The target is a bacterial antibiotic biosynthesis monooxygenase.

Target sequence: MLKYGLLAKLEAKPGMEREVATLLAGALPIAQGEHETRTWYAFRSGPTSFGIFDTFEDEHGREAHLQGQIAKALMDNADRLLARPPTIDKIDLMAAKN

Starting nanobody sequence: QVQLVESGGALVQPGGSLRLSCAASGFTVSTHAMRWYRQAPGKEREWVAYISGYEGSTSYEDSVKGRFTISRDDARNTVYLQMNSLKPEDTAVYYCAKQSLEDGVPLLSSWGQGTQVTVSS

Predicted structure:
């Protein structure tokens, strides 16, 4: 049962929106290799607003994702691409339809 | 109460080798991404090597690939940087850093005092 999630929010600098979209889409192969990352959605929610929502069956999978290569890629590119540091919220899923 | 203590820095000749250690307390290194950074005089700190939490996957800055190896000893709660084929441009203070999530913001925290590596030049 998926009870654990992460919500990352990213605000692109004006003019960097395409590069943020490319960074997020390019992370898909990394997410696919993370067997404990059960769902992974990269999205755009406004002209400069982007995010990632992903889910896990347990705390171990969530922590491994936070300490993995996608988080590294976000941190390494944040100063160049984002108007401010990304934020990541730990989510307790209260209900889900799969 | 998180502490990182870097050690192993020394003066070495070009082509030499060193192993740096980063002893950690207050957290478990095997569940956190850990990095080595270095800072040469008058320059910004630059990333050198990375090891992910849990799986222990590694990656390296291009200029050190094939020469440096990051590893960890979970029993000793210690991260290592094996540096081979050292060059004068590797001269710097080396720091280890813990990847953290603080108030919803991912950051590198808990830098130690650093350890000086000097390659004769």
């Amino acid at each position: 049962m998926l009870k654990y999630g992460l919500l990352a929010k990213l605000e692109a600098k004006p003019g960097m929106e395409r590069e943020v979209a490319t960074l997020l889409a390019g992370a898909l192969p990394i997410a696919q290799g993370e067997h404990e990352t059960r769902t992974w959605y990269a999205f755009r929610s406004g002209p400069t607003s982007f995010g990632i929502f992903d889910t896990f069956e347990d705390e171990h999978g969530r922590e491994a994702h936070l300490q993995g290569q996608i988080a590294k890629a976000l941190m390494d590119n944040a100063d160049r691409l984002l108007a401010r540091p990304p934020t990541i919220d730990k989510i307790d899923l209260m209900a889900a339809k799969n | 109460q998180v502490q990182l203590v870097e050690s192993g820095g020394a003066l070495v000749q070009p082509g030499g080798s060193l192993r740096l250690s980063c002893a950690a307390s207050g957290f478990t290194v095997s569940t956190h991404a850990m990095r080595w950074y270095r800072q040469a005089p008058g320059k910004e700190r630059e990333w050198v090597a990375y090891i992910s939490g849990y799986e222990g996957s590694t990656s390296y800055e291009d200029s050190v690939k094939g020469r440096f190896t990051i590893s960890r000893d979970d029993a000793r709660n210690t991260v290592y940087l094996q540096m081979n084929s050292l060059k004068p441009e590797d001269t710097a203070v080396y720091y280890c850093a813990k990847q953290s999530l603080e108030d919803g913001v991912p950051l590198l925290s808990s830098w130690g005092q650093g350890t000086q590596v000097t390659v004769s030049s």

All structures and effects on binding described here were computed with a model, and none was measured.

## Design 1: Ser57→Ile

Ser57→Ile, in the nanobody's CDR2, was predicted to impair binding severely. The serine had formed a hydrogen bond with target Gln69, and with isoleucine the model found no reliable binding mode. Isoleucine is bulkier and has no hydroxyl, so it probably suited this polar contact poorly. The starting sequence remained the working design.

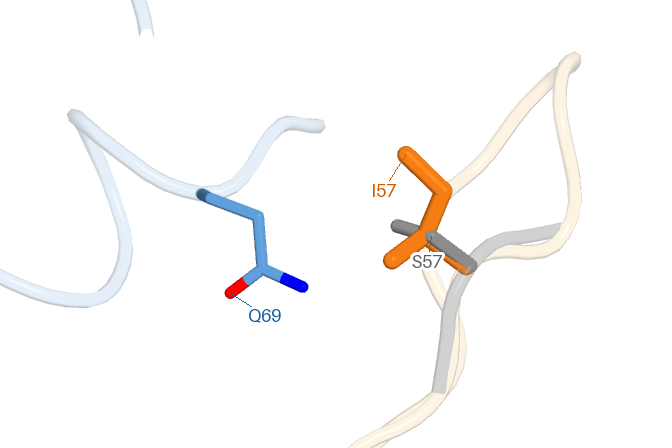
Ser57→Ile overlaid on the earlier pose near target Gln69, with the old side chain gray, the new one orange and target residues blue. The close-ups each come from a single predicted structure, whose polar contacts are dashed; only those that persist from model to model count as bonds in the text.

## Design 2: Gly53→Ser/Thr58→Ser

The CDR2 pair Gly53→Ser/Thr58→Ser was predicted to impair binding greatly. Gly53 had made a backbone-to-backbone hydrogen bond with target Gln67, whereas Thr58 only grazed target Gln69. The variant could not be placed with confidence. Such a close backbone approach may depend on glycine's small size and flexibility, but the two replacements were not tested separately.

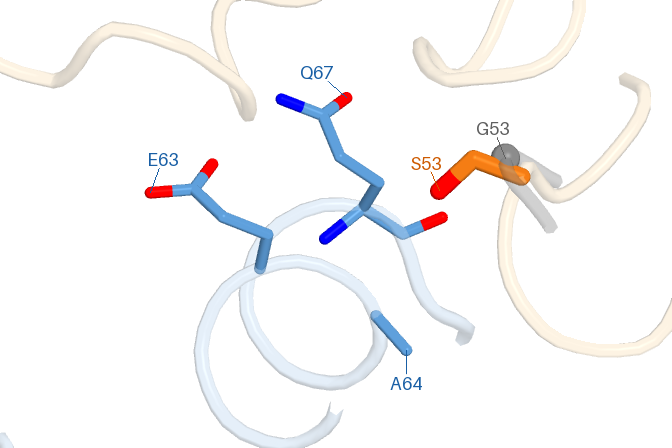
Gly53→Ser laid onto the earlier pose, beside target Glu63, Ala64 and Gln67.

## Design 3: Leu101→Asp/Gly104→Asp

In CDR3, Leu101→Asp/Gly104→Asp sharply impaired predicted binding. Leu101 had rested against target Leu66, and the backbone of Gly104 had hydrogen-bonded to that of target Ile88, in a strand. No dependable complex emerged. Burying carboxylates near nonpolar side chains is costly, which could explain the result, although either replacement might have been responsible.

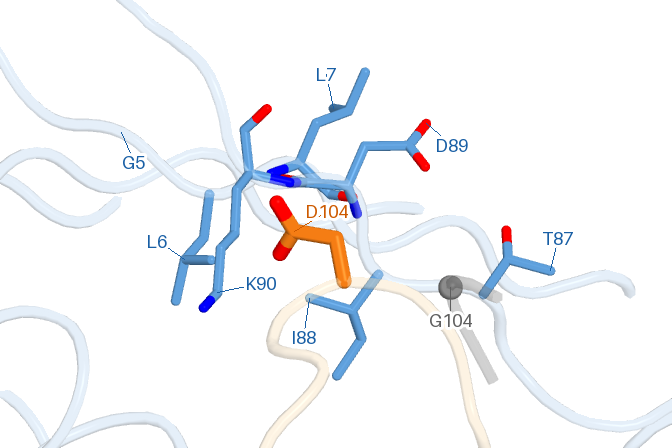
Gly104→Asp superimposed on the earlier pose, with target residues including Thr87, Ile88, Asp89 and Lys90.

## Design 4: Leu108→Ile

Leu108→Ile, in CDR3, was predicted to improve binding. Leucine had packed against target Met75, which isoleucine touched only lightly. Elsewhere, binder Tyr50 gained packing against target Gly68 and binder Ser57 gained a backbone hydrogen bond to target Gln69, while binder His32 lost its packing against target Gln67. The benefit may therefore have come from a small resettling that favored CDR2. This variant became the working design.

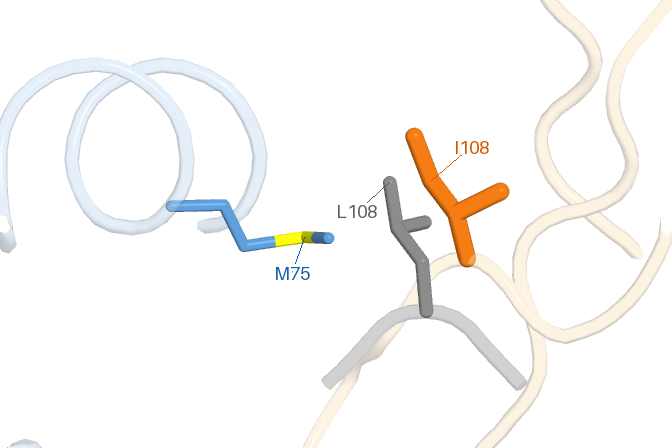
Leu108→Ile next to target Met75.

## Design 5: Tyr54→Gln

The model predicted that Tyr54→Gln, in CDR2, would strongly impair binding. The tyrosine had lain across His60, Glu63 and Ala64 on a target helix and hydrogen-bonded to that glutamate. With glutamine, the nanobody's placement became uncertain. Glutamine can also form hydrogen bonds, so the likelier deficit was the loss of nonpolar surface against the helix.

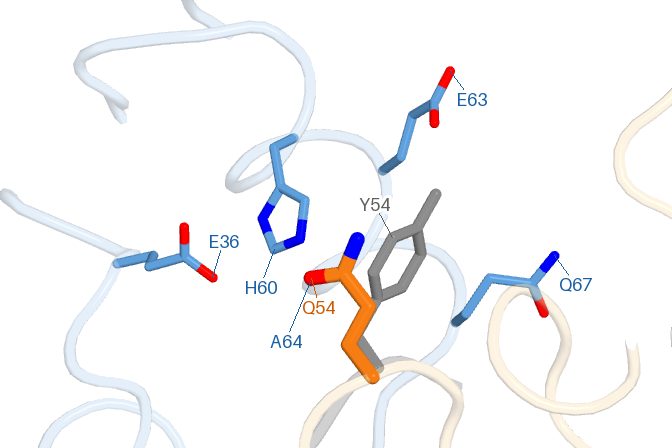
Tyr54→Gln set onto the earlier pose, with target Glu36, His60, Glu63, Ala64 and Gln67.

## Design 6: Tyr50→Met/Ser57→Gly

Together, the CDR2 replacements Tyr50→Met/Ser57→Gly were predicted to impair binding severely. Tyr50 had hydrogen-bonded to the backbone of target Gln67 and Gly68 and packed against target Gly68, Gln69 and Lys72. Ser57 had bonded to target Gln69. The variant had no trustworthy pose. Each replacement removed a hydroxyl from this polar network, a plausible cause, though their shares are unknown.

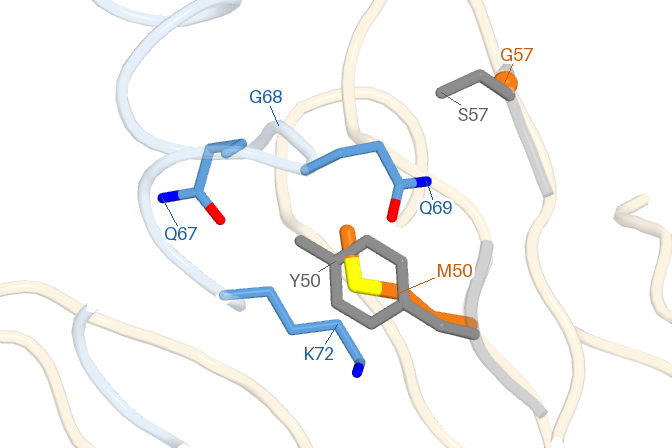
Tyr50→Met/Ser57→Gly with target Gln67, Gly68, Gln69 and Lys72.

## Design 7: Ala33→His

Ala33→His, in CDR1, caused a large impairment in predicted binding. Alanine had sat close to target Gln67, hydrogen-bonding through its backbone, and the histidine variant gave no convincing complex. Histidine offers the same backbone groups, so the problem was probably a lack of room for its ring.

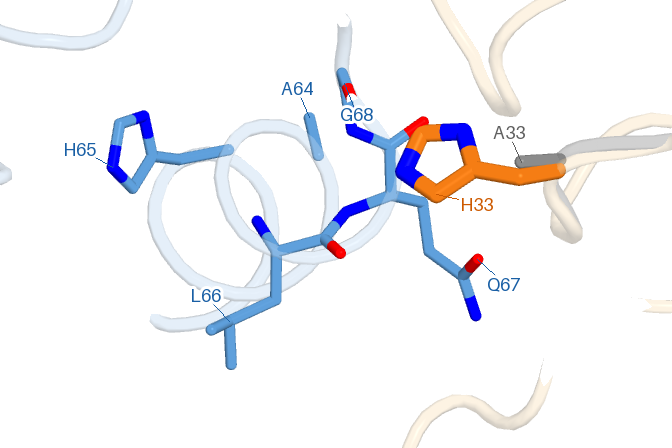
Ala33→His overlaid on the earlier pose, along target residues Ala64 to Gly68.

## Design 8: Ser57→Gln/Ser59→Arg

With Ser57→Gln/Ser59→Arg in CDR2, binding was predicted to be greatly impaired. Both serines had hydrogen-bonded to target Gln69, and the model could not settle on a pose without them. The new side chains were polar but much longer, suggesting that at least one of these positions needed a short reach as well as polarity.

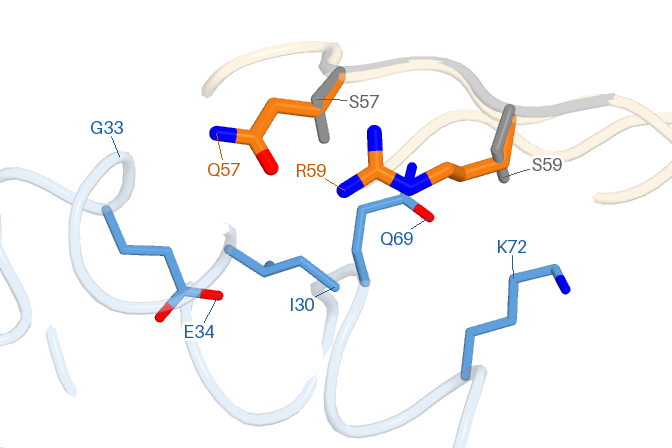
Ser57→Gln/Ser59→Arg laid onto the earlier pose, with target residues including Glu34, Gln69 and Lys72.

## Design 9: Gly104→Glu

The CDR3 replacement Gly104→Glu was predicted to impair binding heavily. In the working design, this glycine only brushed target Leu66, Ile88 and Lys90, yet glutamate left no reliable binding mode. A long, charged side chain may have been hard to accommodate beside the target strand. Sparse contacts did not mean that a position was free to change.

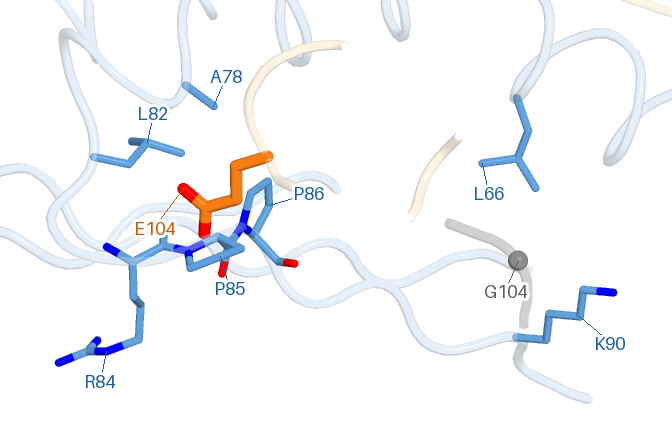
Gly104→Glu superimposed on the earlier pose, with target residues including Leu66, Pro85, Pro86 and Lys90.

## Design 10: Leu107→Lys

In CDR3, Leu107→Lys improved predicted binding. Both side chains made only marginal contact with target Met75, so the contacts did not explain the gain. Lysine may simply have suited a position facing water better than leucine did. The working design now carried Leu107→Lys/Leu108→Ile.

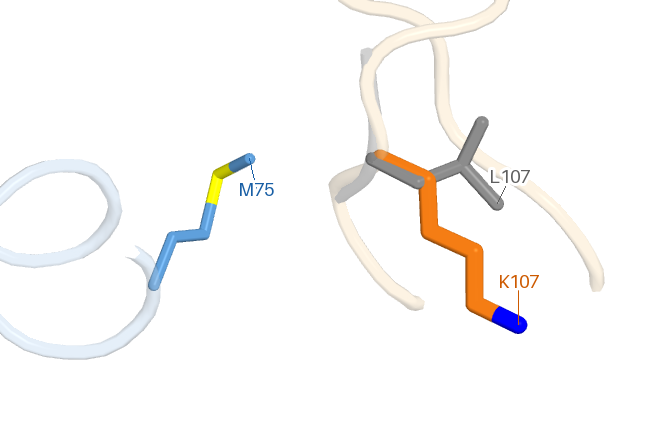
Leu107→Lys near target Met75.

## Design 11: His32→Tyr

His32→Tyr, in CDR1, was predicted to impair binding. Tyrosine packed against target Gln67, which histidine had scarcely reached, and binder Pro106 gained contact with target Ile88. However, binder Gln99 lost a hydrogen bond to target Gln67. The larger ring may have disturbed the polar arrangement around that residue, and the added packing brought no net benefit. Histidine was kept.

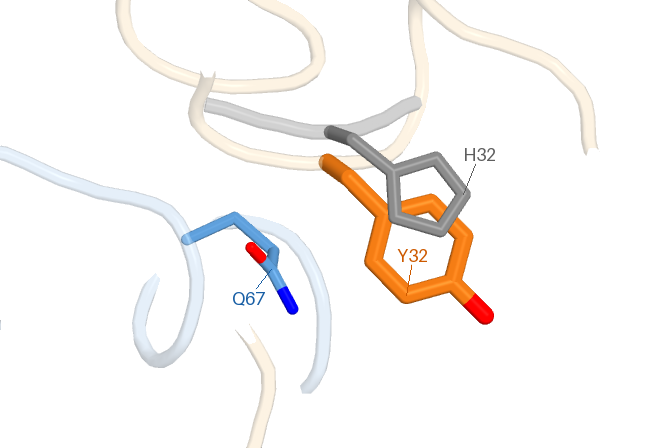
His32→Tyr beside target Gln67.

## Design 12: Tyr54→Ile/Pro106→Met

Spanning CDR2 and CDR3, Tyr54→Ile/Pro106→Met was predicted to improve binding. Ile54 preserved the packing against target His60, Glu63 and Ala64, though not Gln67. Met106 kept proline's contact with target Met75 and also reached target Leu66. Binder Leu101 gained packing against target Ile88, and binder Gly104 regained its backbone hydrogen bond to the same residue, while binder Gln99 lost its bond to target Gln67.

One reading is that isoleucine supplied enough nonpolar surface for the helix while methionine seated CDR3 more fully. Neither could be credited alone, and both entered the working design.

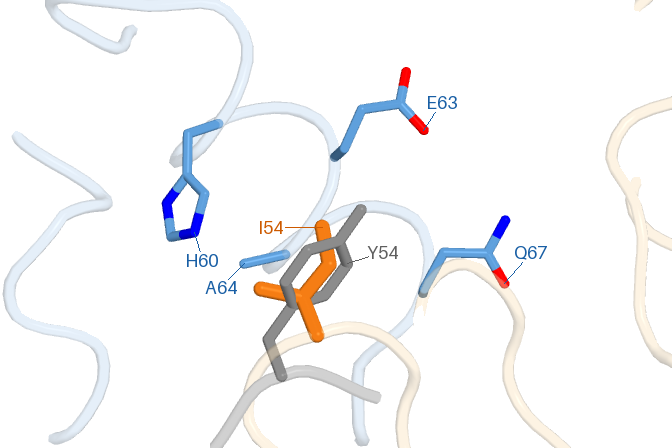
Tyr54→Ile with target His60, Glu63, Ala64 and Gln67.

## Design 13: Glu55→Pro/Ser59→Thr

For Glu55→Pro/Ser59→Thr, in CDR2, the prediction was severely impaired binding. Glu55 had packed against target Ala64 while lying near the like charge of target Glu36. Proline removed that repulsion but made no consistent contact, and Thr59 retained the hydrogen bond to target Gln69.

Although binder His32 gained packing against target Gln67, binder Ile54 lost its hold on target His60, Glu63 and Ala64. Proline's restricted backbone may have pulled its neighbor off the helix, but a contribution from threonine could not be excluded. Neither replacement was kept.

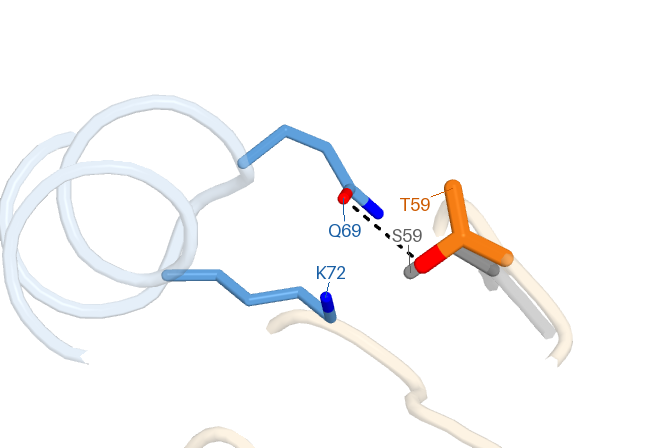
Ser59→Thr near target Gln69 and Lys72.

## Design 14: Ile108→Val

Shortening a CDR3 side chain with Ile108→Val was predicted to impair binding. Both residues just grazed target Met75, and binder Met106 even gained packing against target Ile88. The contacts gave no clear reason for the decline. Isoleucine, favored here over both leucine and valine, stayed.

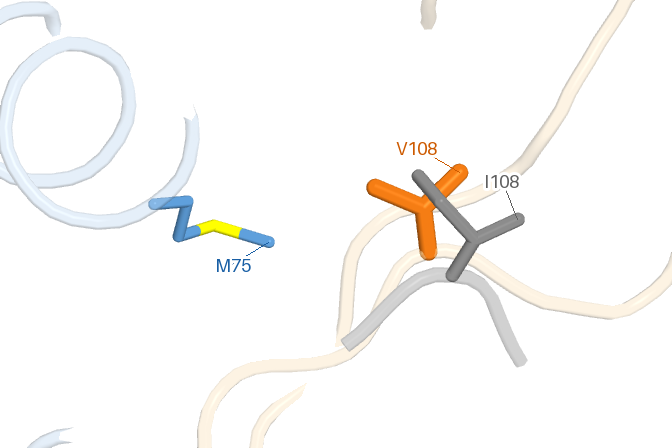
Ile108→Val next to target Met75.

## Design 15: Ser59→Met

Ser59→Met, in CDR2, impaired binding in the prediction. Methionine exchanged the hydrogen bond to target Gln69 for packing against target Gln69 and Lys72, and binder Arg35 gained contact with target Met75. Meanwhile, binder Tyr50 lost packing against target Gly68 and Gln69, and binder Ser57 lost its backbone bond to the latter. The longer side chain appeared to make its contacts at its neighbors' expense, and serine was retained.

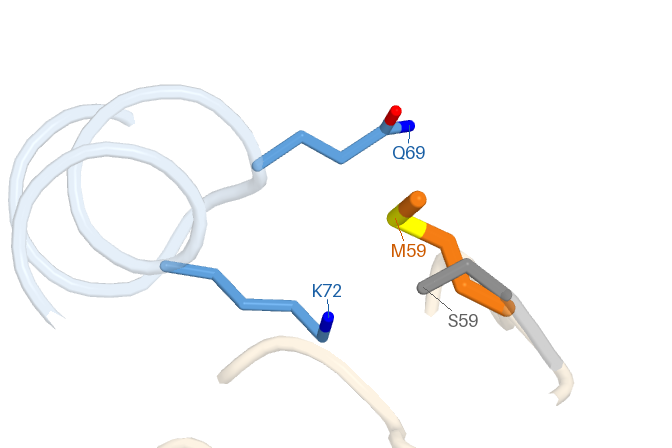
Ser59→Met beside target Gln69 and Lys72.

## Design 16: Gly104→Ser

Gly104→Ser, in CDR3, was predicted to leave binding essentially unchanged. Serine kept the backbone hydrogen bond with target Ile88 and added a bond to target Asp89, but binder Leu101 no longer packed against target Ile88. Gain and loss may have cancelled. The position thus tolerated a small, neutral side chain, although the working design kept glycine.

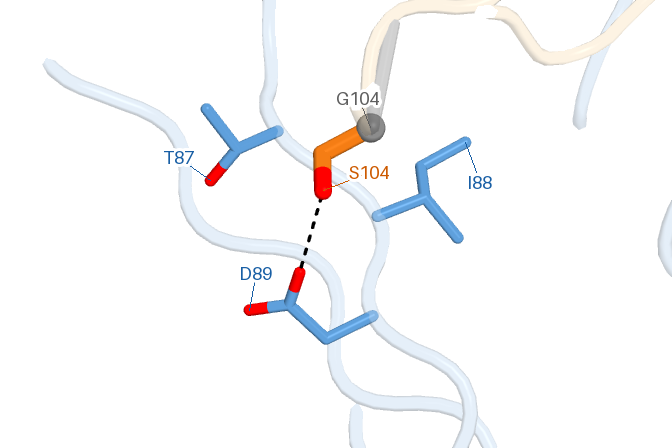
Gly104→Ser with target Thr87, Ile88 and Asp89.

## Design 17: Ala33→Phe/Ile108→Leu

Ala33→Phe/Ile108→Leu, in CDR1 and CDR3, was predicted to impair binding greatly. Ala33 had made a backbone hydrogen bond to target Gln67, and Ile108 had lightly touched target Met75. The variant could not be docked reliably. Leucine at binder position 108 had allowed a defined pose in the starting design, so crowding by phenylalanine was the likelier main cause, consistent with Ala33→His.

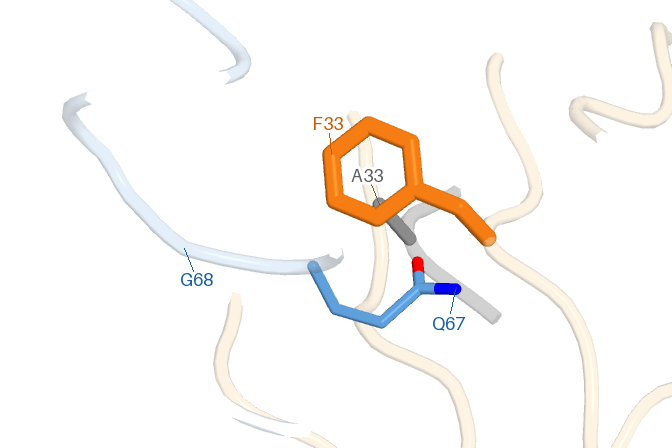
Ala33→Phe near target Gln67 and Gly68.

## The best design and what the predictions favored

Design 12 was the best overall. It carried Tyr54→Ile/Pro106→Met/Leu107→Lys/Leu108→Ile, had a confidently modelled interface, and was predicted to bind far better than the starting nanobody.

Final sequence: QVQLVESGGALVQPGGSLRLSCAASGFTVSTHAMRWYRQAPGKEREWVAYISGIEGSTSYEDSVKGRFTISRDDARNTVYLQMNSLKPEDTAVYYCAKQSLEDGVMKISSWGQGTQVTVSS

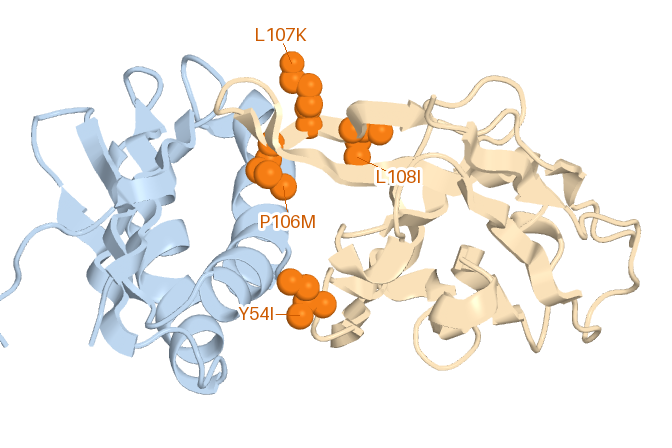
The whole final complex, with the target pale blue, the binder pale orange and the side chains that differ from the start as orange spheres.

Around target Gln67, Gly68 and Gln69, the predictions favored a close network of hydrogen bonds. On the binder, this meant small residues at Ala33 and Gly53 for backbone contact, an aromatic ring with a hydroxyl at Tyr50, and short polar side chains at Ser57 and Ser59. Binder Arg35 also formed a salt bridge with target Asp76, and framework Trp47 lay against target Lys72, though neither was varied.

Beside this network, the predictions favored nonpolar packing: binder Ile54 against target His60, Glu63 and Ala64, and binder Leu101 and Met106 across target Leu66, Met75 and Ile88. Glycine or serine at binder position 104 allowed backbone pairing with the target strand. Lys107 and Ile108 were preferred in CDR3 despite little direct contact.

The changes to avoid in the binder, according to the model, were bulky rings at position 33, tyrosine at 32, glutamine at 54, larger nonpolar side chains at 57 or 59, and an acidic residue at 104. Methionine at 50, serine at 53, proline at 55 and aspartate at 101 were also suspect, but each was tested only as part of a pair.